# Fitting a helical minibinder to UPF0340 protein llmg_0465

A surface that mixes nonpolar side chains, charges and exposed backbone poses a chemical problem: a binder must cover it without stripping water from polar groups and leaving them unpaired. The target here, UPF0340 protein llmg_0465 of Lactococcus lactis subsp. cremoris, presented such a site to a 93-residue minibinder.

Target sequence: MDLEKLKEETQIIIDDVLKQTEIKSGQVFVLGLSSSEVNGGLIGHASSAEIGQVIVSVIHKTLSDKGIYLAVQACEHLNRALLIEEELADKKDWEIVSVVPQLHAGGSGQVAAYQLFKSPVEVEHIVAQAGLDIGDTSIGMHVKHVQIPVRPISKELGGAHVTALKSRPKLIGGERARYE

Starting binder: HSSSGGGGSREEEERDARLREALQMWMLITQASVKALHQLGDHAEAARVQQEFEQRSARIAKEKDVEEAERQANLAMPQLFQYNQAARELRRQ

Backbone model:
């Protein structure tokens, strides 16, 4: 798979996930991305930087066109902190962190988002309504409880396993409620 | 096709992959830094940072200096954070 094919397949996956999750304008979508997992299925010598640029550009464009905020997850060395637009952090009153101790651990996805975002900031915590996980990075902690698995139209992107999540309201009831 | 040895060839391929990765990462970080410097209005520093990357990365690539490429990418990332923080502070005025 070359970078043009990667772009096309990323578009197909994100369009499908947005349809299935039914995420709305003004809501937050989290992306977890392992460029090394994706690269395991690509032909030639594509770099993590190139892979991250292609994938994040497609997703960012698609979400931006629909008024949906993107959050890009860092690795666990940065406590899976999220890169988001400052506008979103201000709107949600999420605390912007000033310095991240392991700066290179943000990965190619966050580097791409630094280029694409108008005012990128790091936050420790978000509440997303849906998410896409490319390469088993684990995004569930960032999706509003209760997380519901969504099965994407494709289960792989390059060498990376692809999963998605949406959220449903908790089932909270009074004396008459049954859960089983 | 060359009669080169196998073991050394694999290690060279791994070093070449590391070199490409570091140089491409440094390039993207530089592009983001240039954007932030333009947001700060420091267009001269943006031009200097871009020129320095172009000249030094070409030399590092020619010399296949993997360690220097990685060092440069690692140094560039904290600078990017600082530029973005400064740009954010300017916008909040």
């Amino acid at each position: 798979m070359d970078l043009e094919k990667l772009k096309e397949e990323t578009q197909i996956i994100i369009d499908d996930v947005l349809k299935q999750t039914e995420i709305k304008s003004g809501q937050v979508f989290v992306l977890g991305l392992s460029s090394s997992e994706v690269n395991g299925g690509l032909i030639g010598h594509a770099s993590s930087a190139e892979i991250g640029q292609v994938i994040v550009s497609v997703i960012h464009k698609t979400l931006s066109d629909k008024g949906i905020y993107l959050a890009v997850q860092a690795c666990e060395h940065l406590n899976r902190a999220l890169l988001i637009e400052e506008e979103l952090a201000d709107k949600k009153d999420w605390e912007i962190v000033s310095v991240v101790p392991q700066l290179h651990a943000g990965g190619s996805g966050q580097v791409a988002a630094y280029q694409l975002f108008k005012s990128p900031v790091e936050v420790e915590h978000i509440v997303a309504q849906a998410g896409l996980d490319i390469g088993d990075t684990s995004i569930g902690m960032h999706v509003k409880h209760v997380q519901i698995p969504v099965r994407p139209i494709s289960k792989e992107l390059g060498g990376a396993h692809v999963t998605a999540l949406k959220s449903r309201p908790k089932l909270i009831g009074g004396e008459r409620a049954r859960y089983e | 096709h060359s009669s080169s040895g196998g073991g050394g060839s694999r290690e060279e391929e791994e070093r070449d992959a590391r070199l490409r990765e570091a140089l491409q990462m440094w390039m993207l970080i530089t592009q983001a830094s240039v954007k932030a410097l333009h947001q700060l209005g420091d267009h001269a520093e943006a031009a200097r940072v871009q020129q320095e990357f172009e000249q030094r990365s070409a030399r590092i690539a020619k010399e296949k200096d993997v360690e220097e490429a990685e060092r440069q990418a690692n140094l560039a990332m904290p600078q990017l954070f600082q530029y973005n923080q400064a740009a954010r502070e300017l916008r909040r005025q």

All structures and binding effects were computed, so experiments might show otherwise.

Binder helix 1 ran from target His45 to Lys118, while helix 3 reached from target Leu103 past Tyr114 to Glu86. Each variant carried replacements in the binder and was compared with the reference, the best design so far. Replacements were carried forward only where stated.

## p.Glu21Asp + p.Gln31Glu

Applied to the reference, this pair was predicted to be binding-neutral. Binder Asp21 exchanged a hydrogen bond to the target's Ser48 side chain for one to the Ala49 backbone, and binder Glu31 bonded to target Gln115, without evident net benefit.

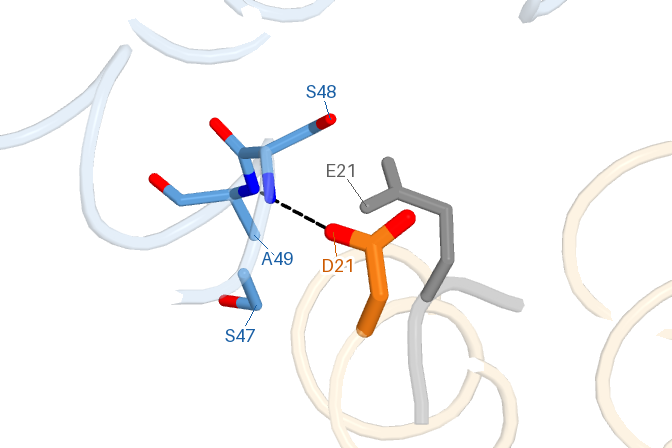
Replacement p.Glu21Asp (old side chain gray, new orange) beside target Ser47, Ser48 and Ala49 (blue). Only one of the repeated predictions is pictured each time, with dashes for its possible hydrogen bonds; the discussion ignores those that don't recur across predictions.

## p.Gln31His + p.Lys35Thr

With these replacements, the modelled hold became far looser. Binder Lys35 had hydrogen-bonded to the backbone of target Tyr114, Gln115 and Phe117; the shorter threonine made no lasting contact. Binder position 31 stayed marginal, so losing lysine was the likelier cause, though it was not tested alone.

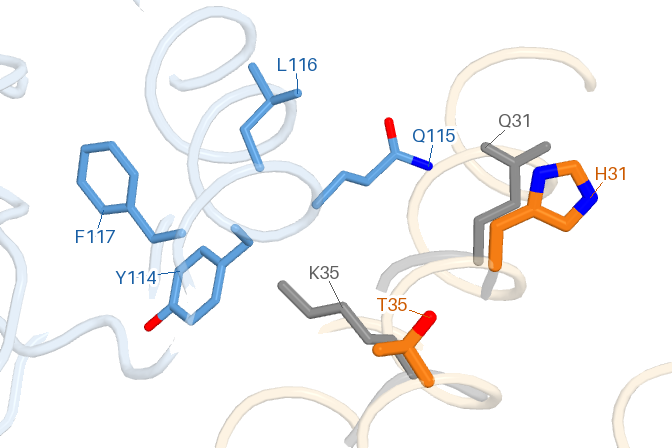
Replacements p.Gln31His + p.Lys35Thr near target Tyr114, Gln115 and Phe117.

## p.Arg88Asn

Predicted affinity after p.Arg88Asn stood about level with the reference. Arginine had rested against target Glu86, Ile96 and Val121; asparagine instead bonded to the Pro120 backbone, apparently an even exchange.

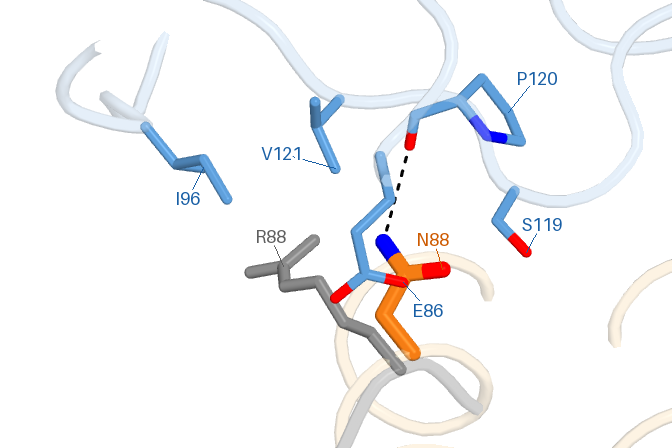
Replacement p.Arg88Asn with target Glu86, Ile96, Pro120 and Val121.

## p.Gln24Asn

This replacement had little computed effect. The shorter amide still lay against target Glu50 and hydrogen-bonded to Ser47, which glutamine had simply touched.

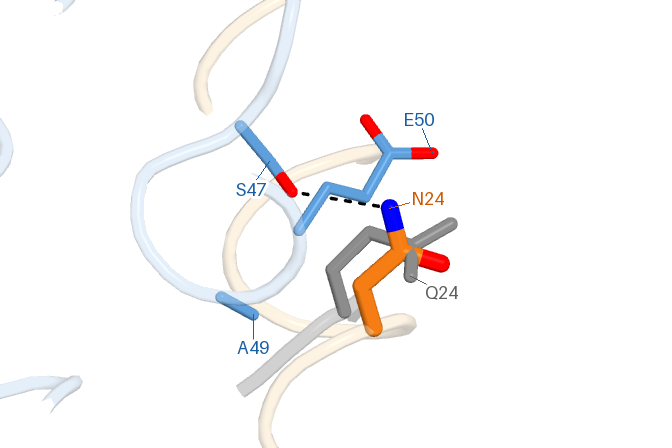
Replacement p.Gln24Asn beside target Ser47, Ala49 and Glu50.

## p.Met77Glu

Bearing p.Met77Glu, the binder was expected to bind far less strongly. Methionine had contacted target Leu103, Val111 and Tyr114, whereas glutamate bonded to the His104 backbone. That bond probably could not repay the lost packing and the cost of placing a charge beside nonpolar groups.

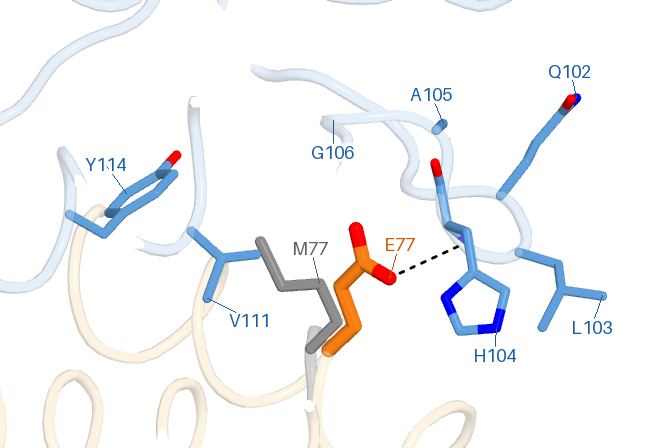
Replacement p.Met77Glu among target Leu103, His104, Val111 and Tyr114.

## p.Gln24Val

The predicted change for p.Gln24Val was an increase in binding. Glutamine had lain along target Ser47 and Glu50; valine settled against Ala49, whose methyl group plausibly suited a compact nonpolar partner. This variant became the reference.

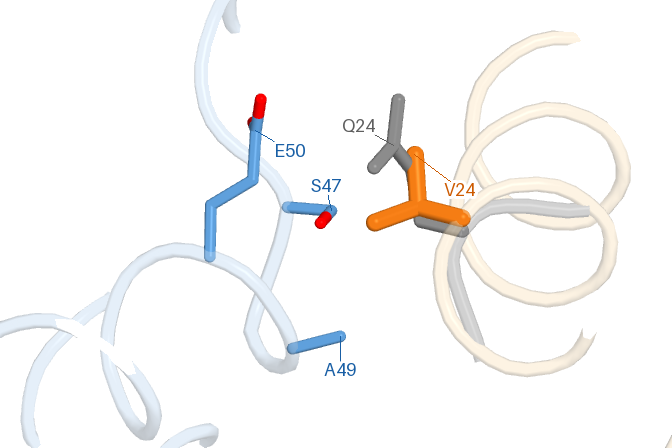
Replacement p.Gln24Val beside target Ser47, Ala49 and Glu50.

## p.Pro78Tyr

Introduced into the reference, p.Pro78Tyr disfavored binding in the model. Tyrosine met target Val100, as proline had, so local contacts did not explain the decline. Farther away, binder Arg20 lost its bonds to target His45 and Glu50.

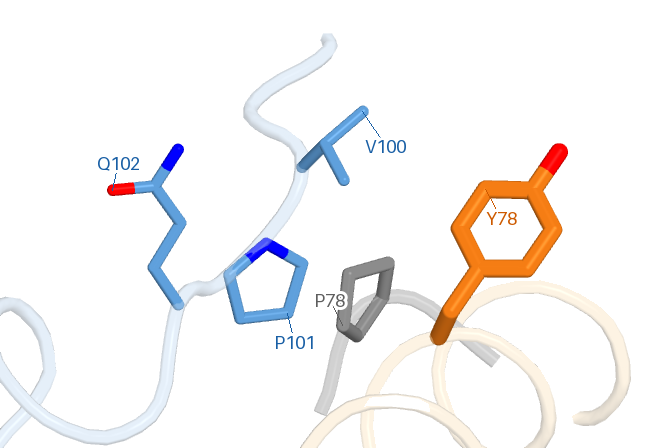
Replacement p.Pro78Tyr near target Val100, Pro101 and Gln102.

## p.Met77Tyr

This change left the predicted hold neither clearly tighter nor looser. The ring spread across target Pro101, Gln102, Leu103, Val111 and Tyr114, suggesting that this patch tolerated an uncharged aromatic in methionine's place without rewarding its size.

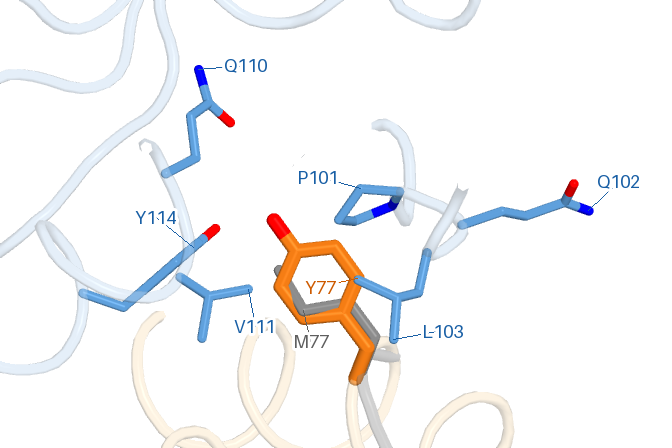
Replacement p.Met77Tyr among target Pro101, Leu103, Val111 and Tyr114.

## p.Glu21Asn

Computed affinity after p.Glu21Asn stood above that of the reference. Glutamate had bonded to the backbone of target Ser48 and Ala49; asparagine kept the Ala49 bond and leaned on Ser47. Since similarly sized aspartate had brought no gain, albeit in a pair, removing charge near target Glu50 may have mattered more than shortening. Binder Asn21 was retained.

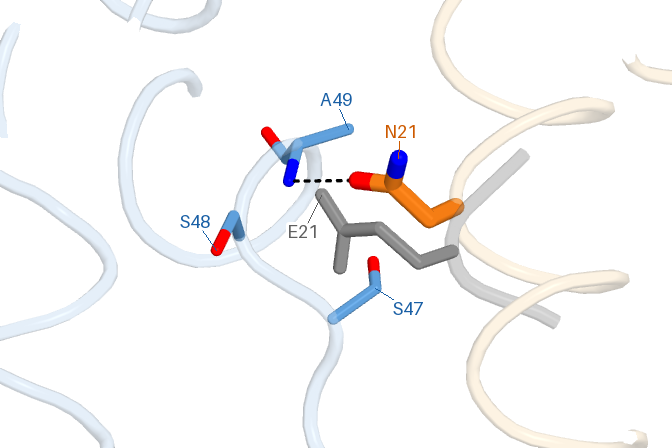
Replacement p.Glu21Asn beside target Ser47, Ser48 and Ala49.

## p.Val24Arg

This replacement was modelled as slightly unfavorable. Arginine preserved valine's contacts with target Ala49 and Glu50, adding a salt bridge to Glu50 and a hydrogen bond to Gln53. However, binder Arg20 lost its own bridge to that glutamate, so the arginines may have competed.

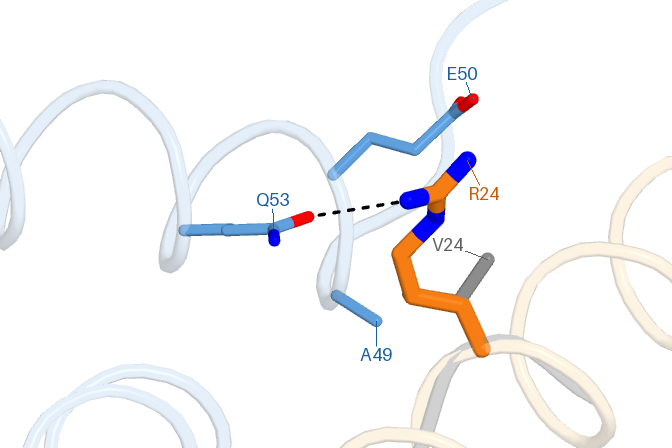
Replacement p.Val24Arg with target Ala49, Glu50 and Gln53.

## p.Asn84Leu + p.Arg91Lys

Carrying this pair, the binder was predicted to bind far more weakly. Binder Arg91 had formed a salt bridge with target Glu86 and a hydrogen bond with Ser119, while binder Asn84 only grazed the surface. The variant could not be placed reliably, leaving the cause unresolved.

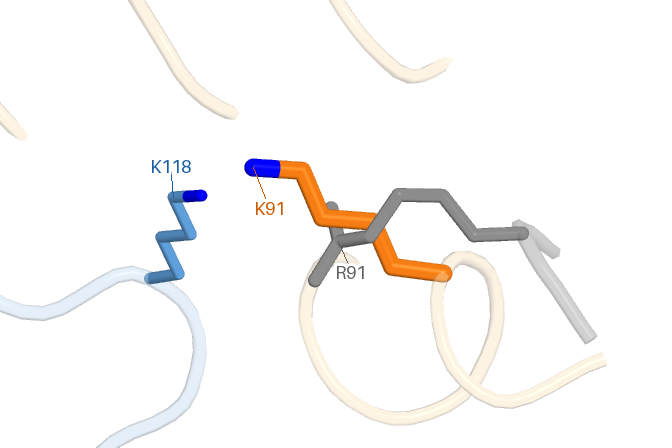
Replacement p.Arg91Lys near target Lys118, with the old binder superimposed on the new pose.

## p.Ala17Leu + p.Asn74Gln

The computed change for this pair was a slight increase in binding. Both old side chains had scarcely reached the target. Binder Leu17 now covered target His45, Ala46 and Ser47, and binder Gln74 met target Leu103. Either extension could have helped, and both were carried forward.

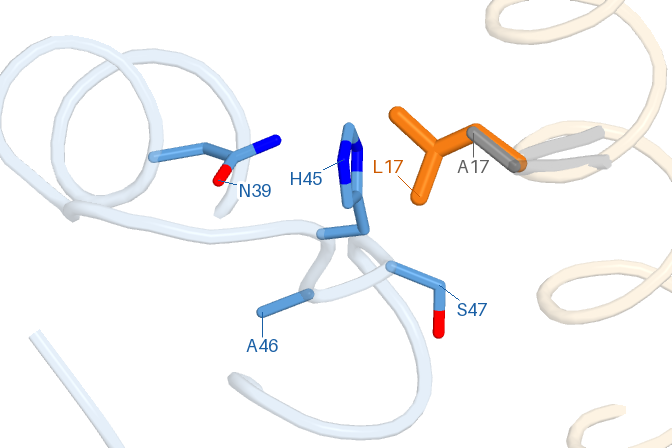
Replacement p.Ala17Leu beside target His45, Ala46 and Ser47.

## p.Leu17Tyr + p.Leu28Gln

Applied together, these replacements strongly disfavored predicted binding. Binder Tyr17 bonded to target Ser48 but gave up leucine's contacts with His45 and Ala46. Binder Gln28 lost contact with target Gln53 and set a polar amide against Val111. Poorer nonpolar packing at either position could have been responsible.

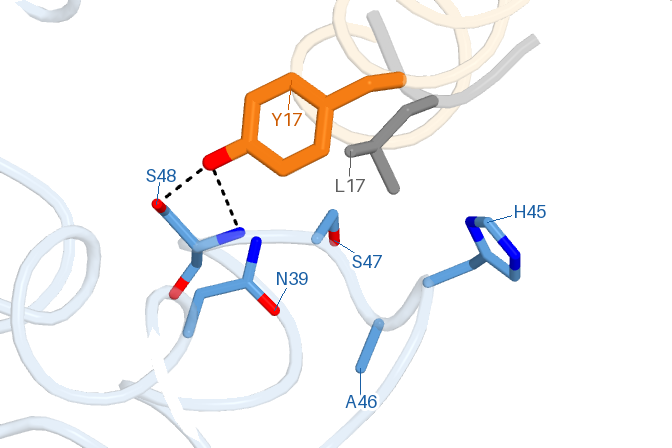
Replacement p.Leu17Tyr beside target His45, Ala46, Ser47 and Ser48.

## p.Asn21Ile + p.Met77Trp

With this pair, the modelled hold loosened. Binder Ile21, lacking a polar side chain, forfeited the bond to the target's Ala49 backbone. Binder Trp77 bonded to the target's Pro101 backbone and touched Leu103, Val111 and Tyr114, but its own effect could not be separated.

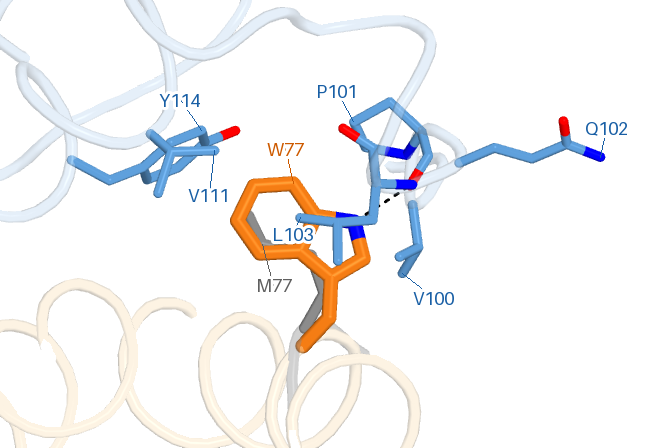
Replacement p.Met77Trp among target Pro101, Leu103, Val111 and Tyr114.

## p.Met25Ile + p.Leu28Asn

Expected affinity after these replacements fell below that of the reference. Binder Met25 had spanned target Ala49, Ser108 and Val111; branched isoleucine reached Leu103 and Val111. Binder Asn28 hydrogen-bonded to target Gln53, which leucine had pressed against. Together they probably covered the nonpolar center less well.

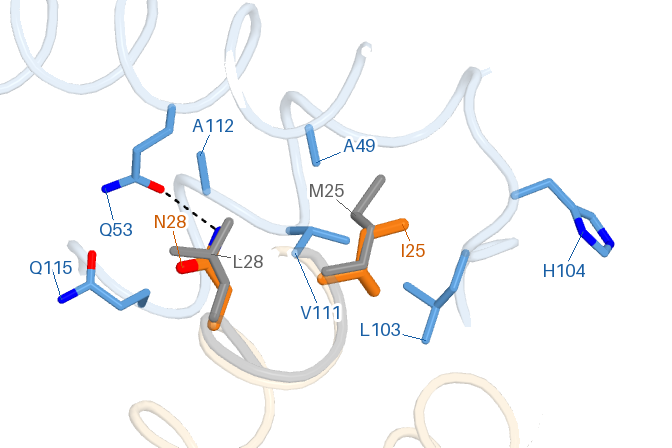
Replacements p.Met25Ile + p.Leu28Asn with target Ala49, Gln53, Leu103 and Val111.

## p.Leu80Trp + p.Asn84Trp

This pair was unfavorable in the prediction. Binder Trp80 extended beyond target Tyr114 to Pro101 and Pro120, and binder Trp84 bonded to target Ser119 and Pro120. Meanwhile, binder Met25 lost target Ala49 and Ser108, suggesting that the added bulk disturbed the seating of helix 1.

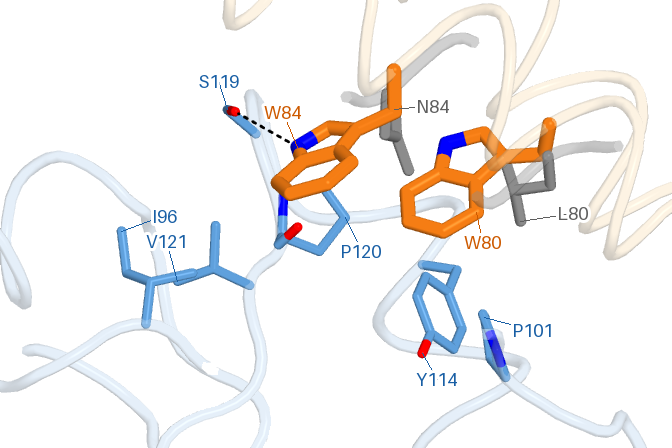
Replacements p.Leu80Trp + p.Asn84Trp near target Pro101, Tyr114, Ser119 and Pro120.

## p.Phe81Tyr

Bearing p.Phe81Tyr, the binder was predicted to bind about as strongly as before. Phenylalanine had touched target Val99 and Val100; tyrosine stayed on Val99 and bonded to its backbone, perhaps offsetting the lost Val100 contact.

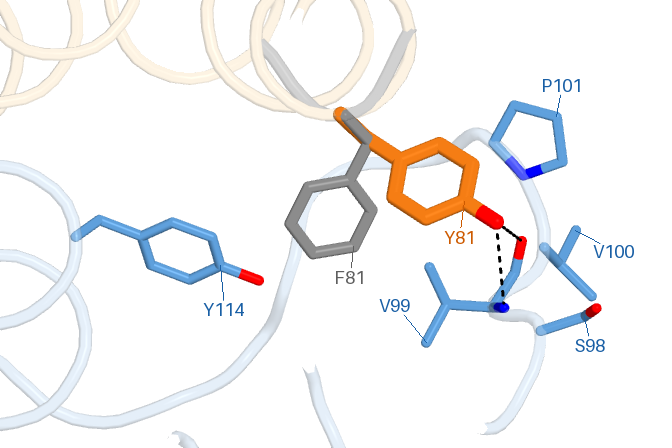
Replacement p.Phe81Tyr beside target Ser98, Val99 and Val100.

## p.Asp16Ala + p.Pro78Tyr

The predicted change for this pair was an increase in binding, and both replacements were kept. Binder Pro78 had made no persistent contact in this reference; tyrosine lay against target Val100 and hydrogen-bonded to Gln102. Binder Gln74 also gained bonds to the backbone of target Pro101 and Leu103.

Binder position 16 had no stable target contact in either form, although alanine generally favors helices. Since p.Pro78Tyr alone had fared worse earlier, the gain could have reflected Ala16, the intervening replacements such as neighboring Gln74, or both.

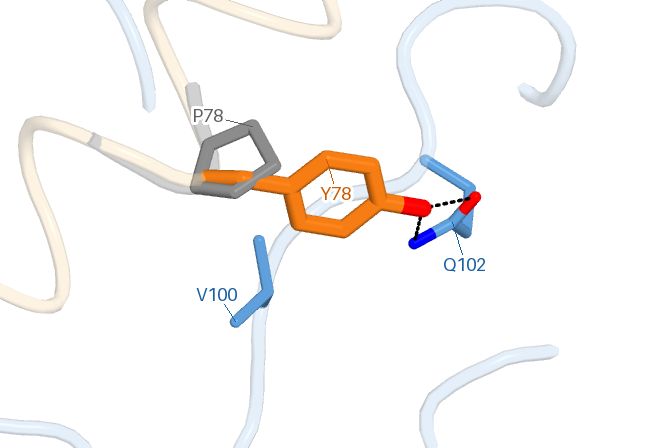
Replacement p.Pro78Tyr near target Val100 and Gln102.

## The resulting design

The best design carried p.Asp16Ala + p.Ala17Leu + p.Glu21Asn + p.Gln24Val + p.Asn74Gln + p.Pro78Tyr. Its predicted binding ranked far above that of the start, and its interface was modelled with confidence.

Final sequence: HSSSGGGGSREEEERALRLRNALVMWMLITQASVKALHQLGDHAEAARVQQEFEQRSARIAKEKDVEEAERQAQLAMYQLFQYNQAARELRRQ

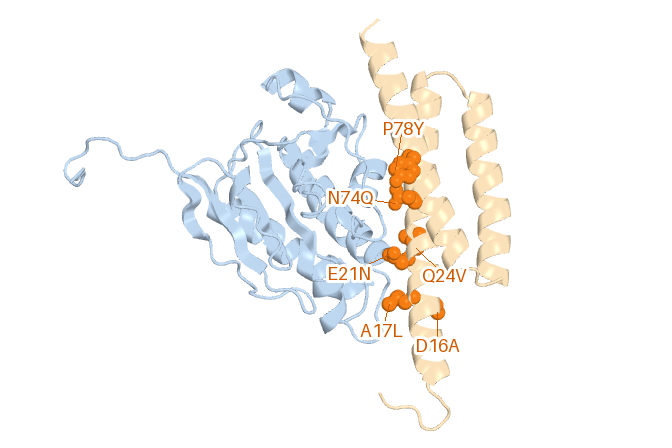
The final complex, with the target pale blue, the binder pale orange and side chains differing from the start as orange spheres.

## What this target asks of a binder

The predictions favored a nonpolar center, with binder Met25 and Leu28 over target Val111, compact Val24 against target Ala49, and methionine or tyrosine at position 77 beside target Tyr114. Around it, they favored polar side chains that reached exposed backbone: neutral Asn21 at target Ser48 and Ala49, and probably long Lys35 at target Tyr114, Gln115 and Phe117. The best model also kept binder Arg91 paired with target Glu86. Binder Leu17, Gln74 and Tyr78 covered the flanking loops, although each was favored only in combination.

The predictions argued most directly against glutamate at binder position 77. Paired replacements also cautioned against shortening Lys35, making Leu28 polar, placing tryptophans at both 80 and 84, or combining p.Asn84Leu + p.Arg91Lys. An added hydrogen bond or salt bridge often brought no predicted benefit when existing contacts were lost in exchange.